# Mutating a nanobody against a Rhodospirillales aldolase

The nanobody covers a helical surface of an aldolase from Rhodospirillales, where exposed hydrophobic side chains lie among basic and acidic ones. All structures and binding outcomes described here are computed, not measured.

Target sequence: MTDAFREIEKSHEAKFKLDEERQFKAQSRCNRRLGAWAAERMGLAGSKAGDYAQALVLYNLDHPEPHAVIAKIESDFAAAGVQVGEREIIAHCERFRAEALEELLSVYPDPLDADHMQIGG

Starting nanobody: QVQLVESGGGLVQAGGSLRLSCAASGSIFGVLLEGWYRQAPGKQRELVAAIIDSRFIAYADSVKGRFTLSRDNAKNTVYLQMNSLKPEDTAVYYCNVRSSGNYWGQGTQVTVSS

Numbering is sequential along each chain rather than by an antibody scheme. Each round mutates the template, the best design so far. Mutations arrive together, so their individual roles are inferences.

## Round 1

With V31I + I52A + R55G, computed binding goes down sharply. In the starting template, Ile52 of CDR2 rests against the target's Gln54 and Leu58, while Val31 only grazes the target and Arg55 has no steady partner. The variant has no reliable pose, but lost hydrophobic bulk at 52 is a plausible cause.

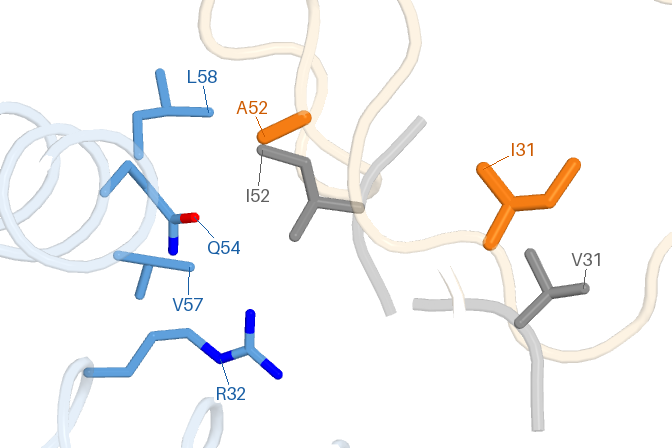
I52A and V31I near target Arg32, Gln54, Val57 and Leu58, with old side chains gray, new ones orange and target residues blue. Only one of the repeated predictions is pictured each time, with dashes for its possible hydrogen bonds; the text counts only contacts that most of the models share.

## Round 2

G30Y + V31W + S100K is predicted to impair binding. Ser100 in CDR3 hydrogen-bonds to the target's Glu21, and the small CDR1 residues 30 and 31 lie at the edge of contact. Larger side chains may crowd this area, though the variant cannot be placed with confidence.

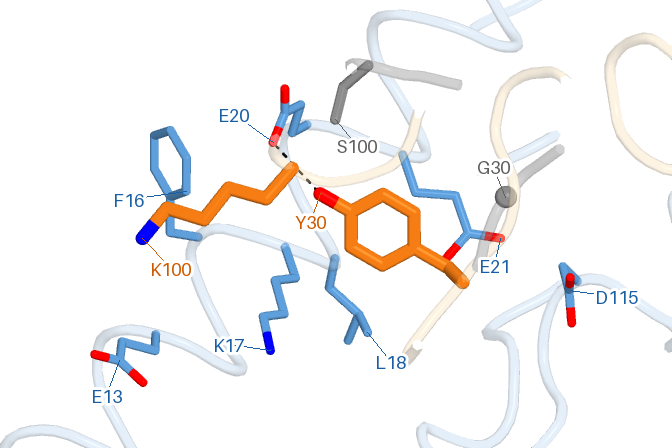
G30Y and S100K near target Lys17, Glu20, Glu21 and Asp115.

## Round 3

F29P + F56Y + S99A is predicted to improve binding. In CDR1, Pro29 sits against the target's Glu21, which phenylalanine only brushed, and may also stiffen the loop. Tyr56 keeps an aromatic ring on the target's Arg32, while Ala99 remains marginal, near Phe24. This variant becomes the template.

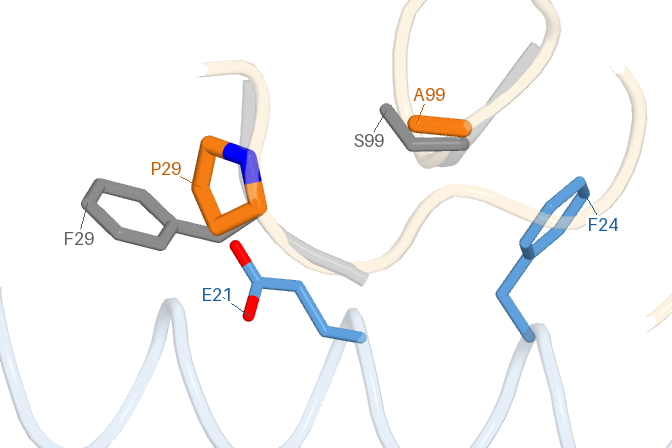
F29P and S99A beside target Glu21 and Phe24.

## Round 4

L32Y + D53T + Y56M is computed to be strongly unfavorable. The template's Leu32 nestles against target Phe24, Ser28 and Leu61, Asp53 forms salt bridges with Lys25 and Arg29, and Tyr56 leans on Arg32. No dependable pose emerges. Altered hydrophobic fit, lost charge and the missing ring could each contribute.

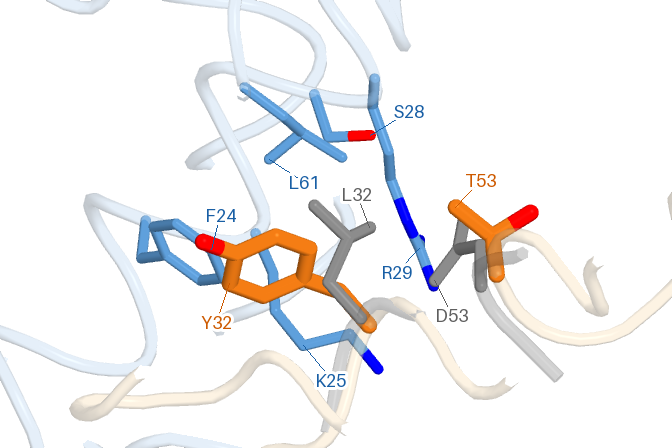
L32Y and D53T laid onto the template's pose, near target Phe24, Lys25, Arg29 and Leu61.

## Round 5

Computed binding goes down steeply with V31I + D53F + A99V. Positions 31 and 99 make only glancing contact in the template, whereas phenylalanine at 53 removes the carboxylate paired with target Lys25 and Arg29. That is the likeliest explanation, although the variant's placement is uncertain.

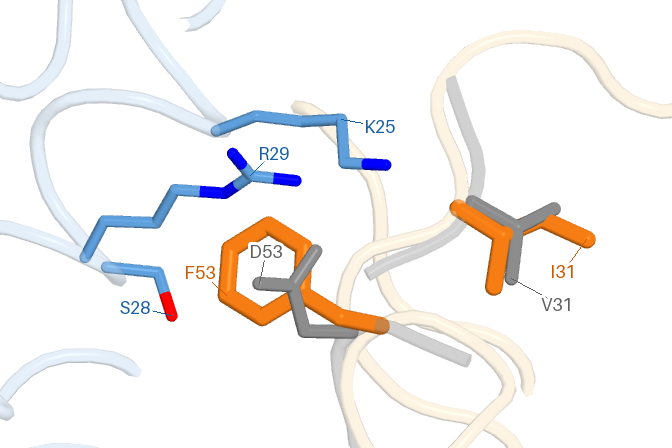
D53F and V31I laid onto the template's pose, near target Lys25, Ser28 and Arg29.

## Round 6

For I52F + D53E + S54D, computed binding goes up substantially. The pose shifts, and Phe52 contacts the target's Phe24, Ser28, Val57 and Leu61, where isoleucine met Gln54 and Leu58. Glu53 retains the salt bridge to Arg29 and lies against Lys25. Asp54, replacing an unengaged serine, pairs with Arg29 and Arg32. An aromatic ring on a hydrophobic patch, with acids facing the adjacent arginines, looks well matched.

Elsewhere, the binder's Leu32 trades Ser28 for Glu21 and Lys25, Leu33 gains Phe24, and Arg98 loses its salt bridge to Asp62. All three mutations enter the template.

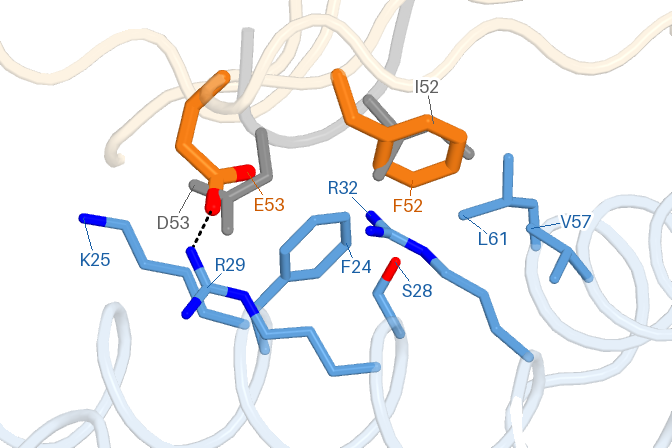
I52F and D53E near target Phe24, Arg29, Val57 and Leu61, with the old binder laid onto the new pose.

## Round 7

G30N + L33A + F52V is predicted to impair binding severely, leaving no trustworthy pose. The template's Leu33 and Phe52 both cover target Phe24 and Leu61, so shrinking them probably exposes that patch. Asparagine might also disturb the backbone hydrogen bond between Gly30 and the target's Asp115.

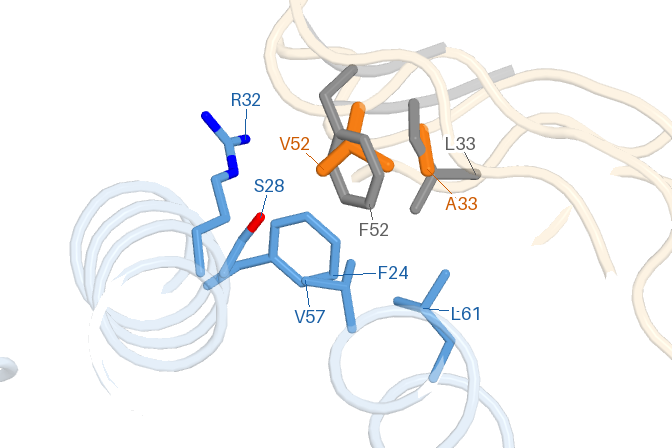
F52V and L33A laid onto the template's pose, near target Phe24, Val57 and Leu61.

## Round 8

I28V + L32K + Y56W is computed to be unfavorable. Of leucine's target partners Glu21, Phe24 and Lys25, Lys32 keeps only Phe24. Trp56 adds Gln54 to tyrosine's Arg32 and Val57, but the binder's Phe52 loses Phe24 and Leu61, suggesting a loosened hydrophobic center. Position 28 stays unengaged.

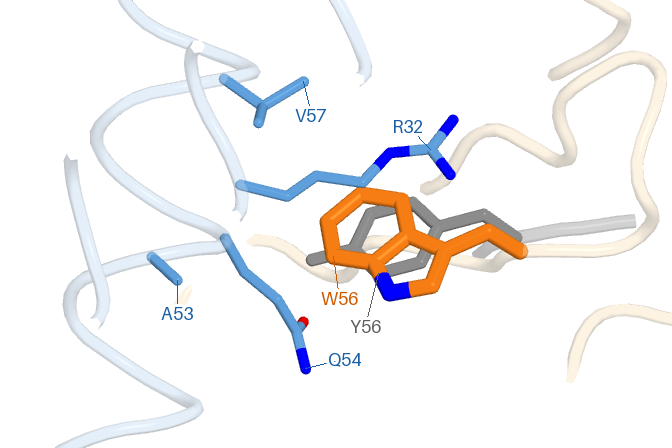
Y56W among target Arg32, Ala53, Gln54 and Val57.

## Round 9

With G30D + F52E + E53L, computed binding goes down a long way, and the nanobody docks differently. Glu52 forms a salt bridge with the target's Arg32 but abandons phenylalanine's hydrophobic patch, and Leu53 loses Lys25 and Arg29. Asp30, no longer bonded to Asp115, pairs with Lys25 but approaches the like-charged Glu21. New salt bridges apparently cannot cover these losses.

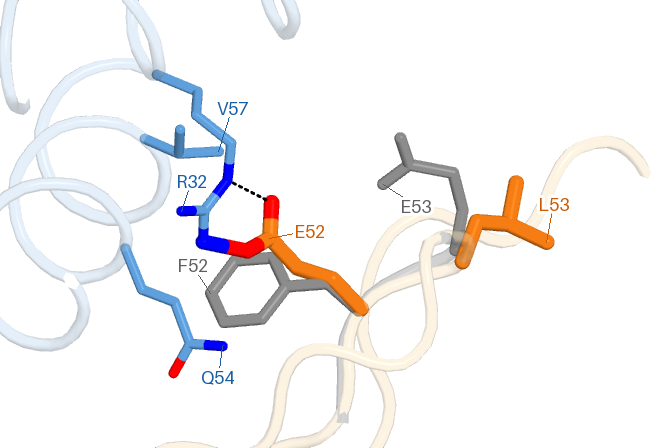
F52E and E53L near target Arg32, Gln54 and Val57, with the old binder laid onto the new pose.

## Round 10

E34D + I57L + A58I proves strongly unfavorable in the computation. The pose differs, yet Ile58 meets the target's Gln54 and Leu58 just as alanine did. Position 34 stays unengaged, and 57 loses only a faint touch on Gln54. These contacts do not explain the drop.

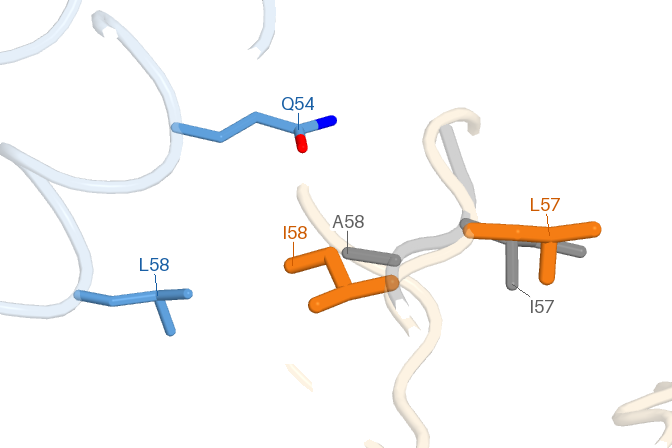
A58I and I57L near target Gln54 and Leu58, with the old binder laid onto the new pose.

## Round 11

I28S + G30S + Y56G is predicted to impair binding greatly, and the complex cannot be modelled confidently. Glycine at 56 removes the ring lying on target Arg32 and Val57, while serine at 30 may alter the backbone that meets Asp115. Ile28 has no steady contact to lose.

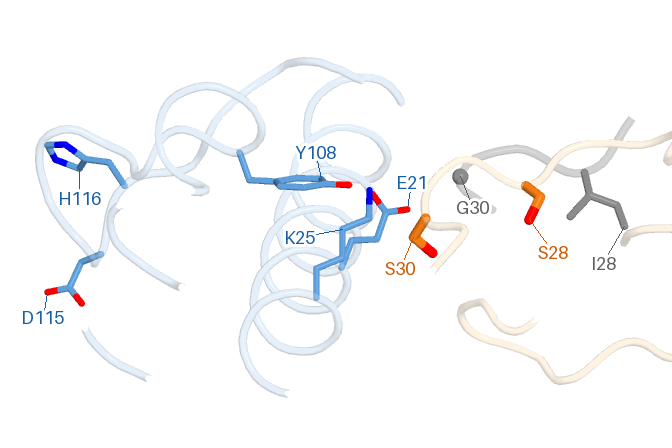
G30S and I28S near target Glu21, Lys25, Asp115 and His116.

## Round 12

Computed binding goes down heavily with S27Y + I28V + V31H. These previously unengaged CDR1 positions approach the target's C-terminal tail: Tyr27 lies against His116 and hydrogen-bonds to it, while Val28 and His31 make light touches. As the pose shifts, however, Phe52 loses target Phe24, and framework Lys64 loses its hydrogen bond to the target's Asp51 backbone. The peripheral gains seem a poor exchange.

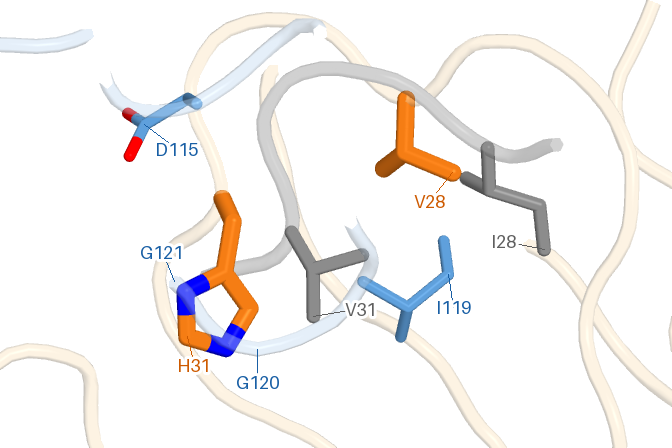
V31H and I28V near target Asp115, Ile119 and Gly121.

## Round 13

P29F + F52A + Y56F is computed to be highly unfavorable, with no credible pose. Positions 29 and 56 merely return to their starting residues, and Pro29 only skims target Asp115 in this template. Suspicion therefore falls on Ala52, too small to span the patch from Phe24 to Leu61.

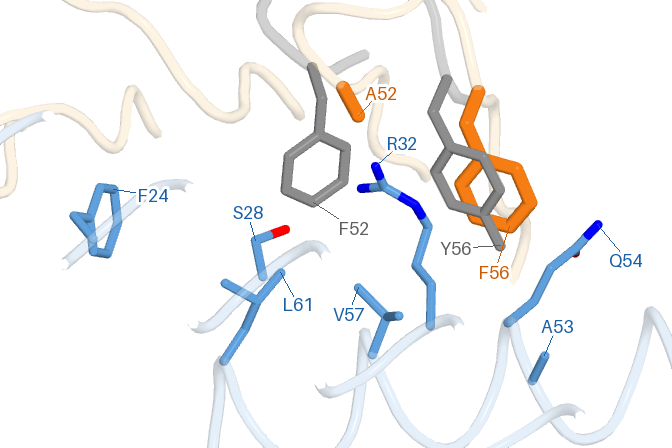
F52A and Y56F near target Phe24, Arg32, Val57 and Leu61.

## Round 14

Under E53L + D54R + A58I, computed binding goes down drastically. The acids that pair with target Arg29 and Arg32 are gone, and Arg54 would bring positive charge toward them. Repulsion is plausible, but there is no reliable pose, and the larger residue at 58 may contribute.

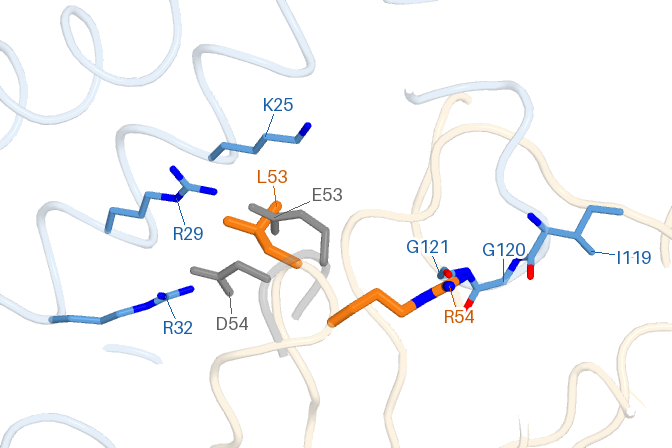
E53L and D54R laid onto the template's pose, near target Lys25, Arg29 and Arg32.

## Round 15

S27I + G30R + E53D is predicted to impair binding. In a shifted pose, Ile27 reaches target Gly121, and Arg30 lies against Lys17, Asp113 and Ala114, with backbone bonds to Ala114 and Met117 replacing glycine's to Asp115. Asp53 forms salt bridges with Lys25, Arg29 and Arg32, and the binder's Arg98 regains Asp62. However, Asp54 loses its bridge to Arg32, Leu32 loses Lys25, and Lys64 loses its bond to the Asp51 backbone. These losses may outweigh the additions.

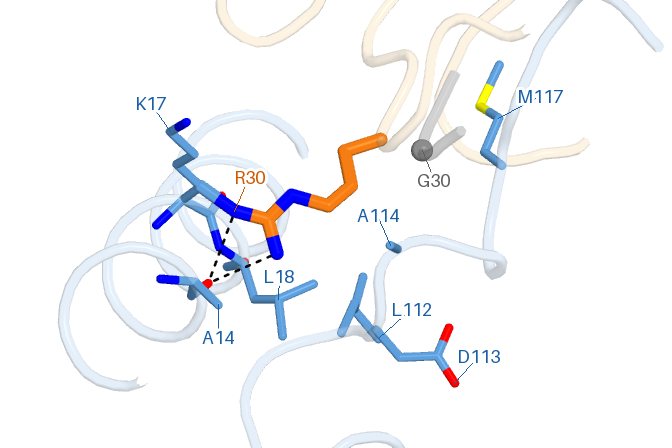
G30R near target Lys17, Asp113, Ala114 and Met117.

## Round 16

G26P + V31W + L32S is computed to be very unfavorable. Ser32 keeps target Phe24 and Lys25 but loses Glu21, Trp31 only brushes Lys25, and position 26 stays unengaged. The binder's Phe52 also loses Leu61, and Lys64 loses its hydrogen bond and close fit to Asp51. Leucine's bulk may help seat the wider interface.

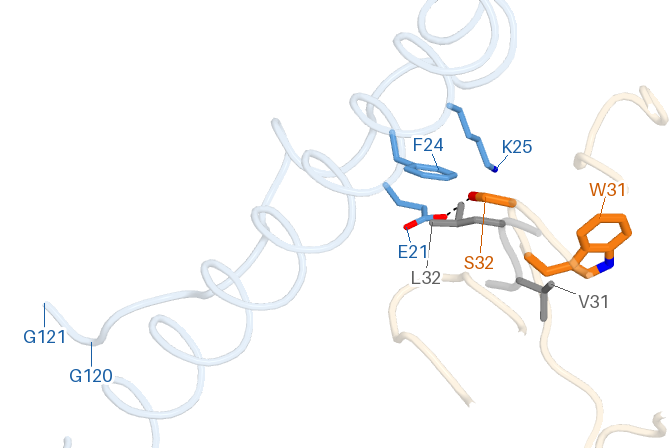
L32S and V31W near target Glu21, Phe24 and Lys25.

## What this target wants from a binder

The best design comes from round 6 and carries F29P + I52F + D53E + S54D + F56Y + S99A. Its interface is confidently modelled, and its predicted binding is far better than the starting nanobody's.

Final nanobody: QVQLVESGGGLVQAGGSLRLSCAASGSIPGVLLEGWYRQAPGKQRELVAAIFEDRYIAYADSVKGRFTLSRDNAKNTVYLQMNSLKPEDTAVYYCNVRASGNYWGQGTQVTVSS

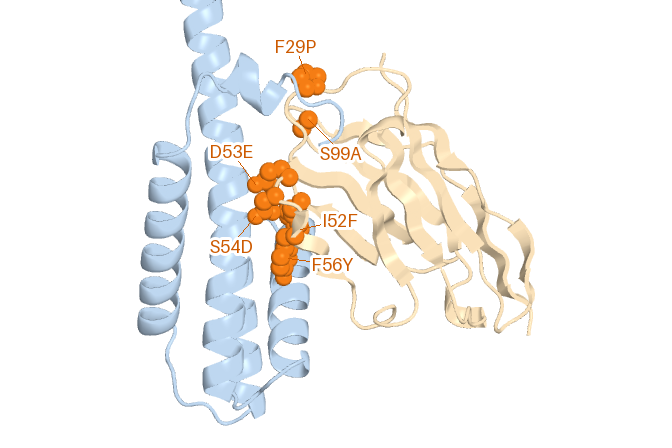
The final complex, with the target pale blue, the binder pale orange and side chains that differ from the start as orange spheres.

The predictions favor hydrophobic cover for the target's Phe24, Val57 and Leu61, supplied by an aromatic ring at binder position 52 and leucines at 32 and 33. Beside it, they favor acids at 53 and 54 facing the basic stretch of Lys25, Arg29 and Arg32, with Tyr56 lying on Arg32 and Val57.

Around this center, the binder's Gly30 bonds to the Asp115 backbone, Ala58 sits against Gln54 and Leu58, and Arg98 holds Leu61. The framework, never mutated here, also contributes: Tyr37 meets Asp62, Leu47 meets Leu58 and Leu61, and Lys64 pairs with Asp51.

Although no mutation is tested alone, the predictions argue against small or charged residues at 52, replacing Leu32 or Leu33, removing the acids, enlarging 30, 31 or 58, and reaching for the target's tail at the expense of the helical surface.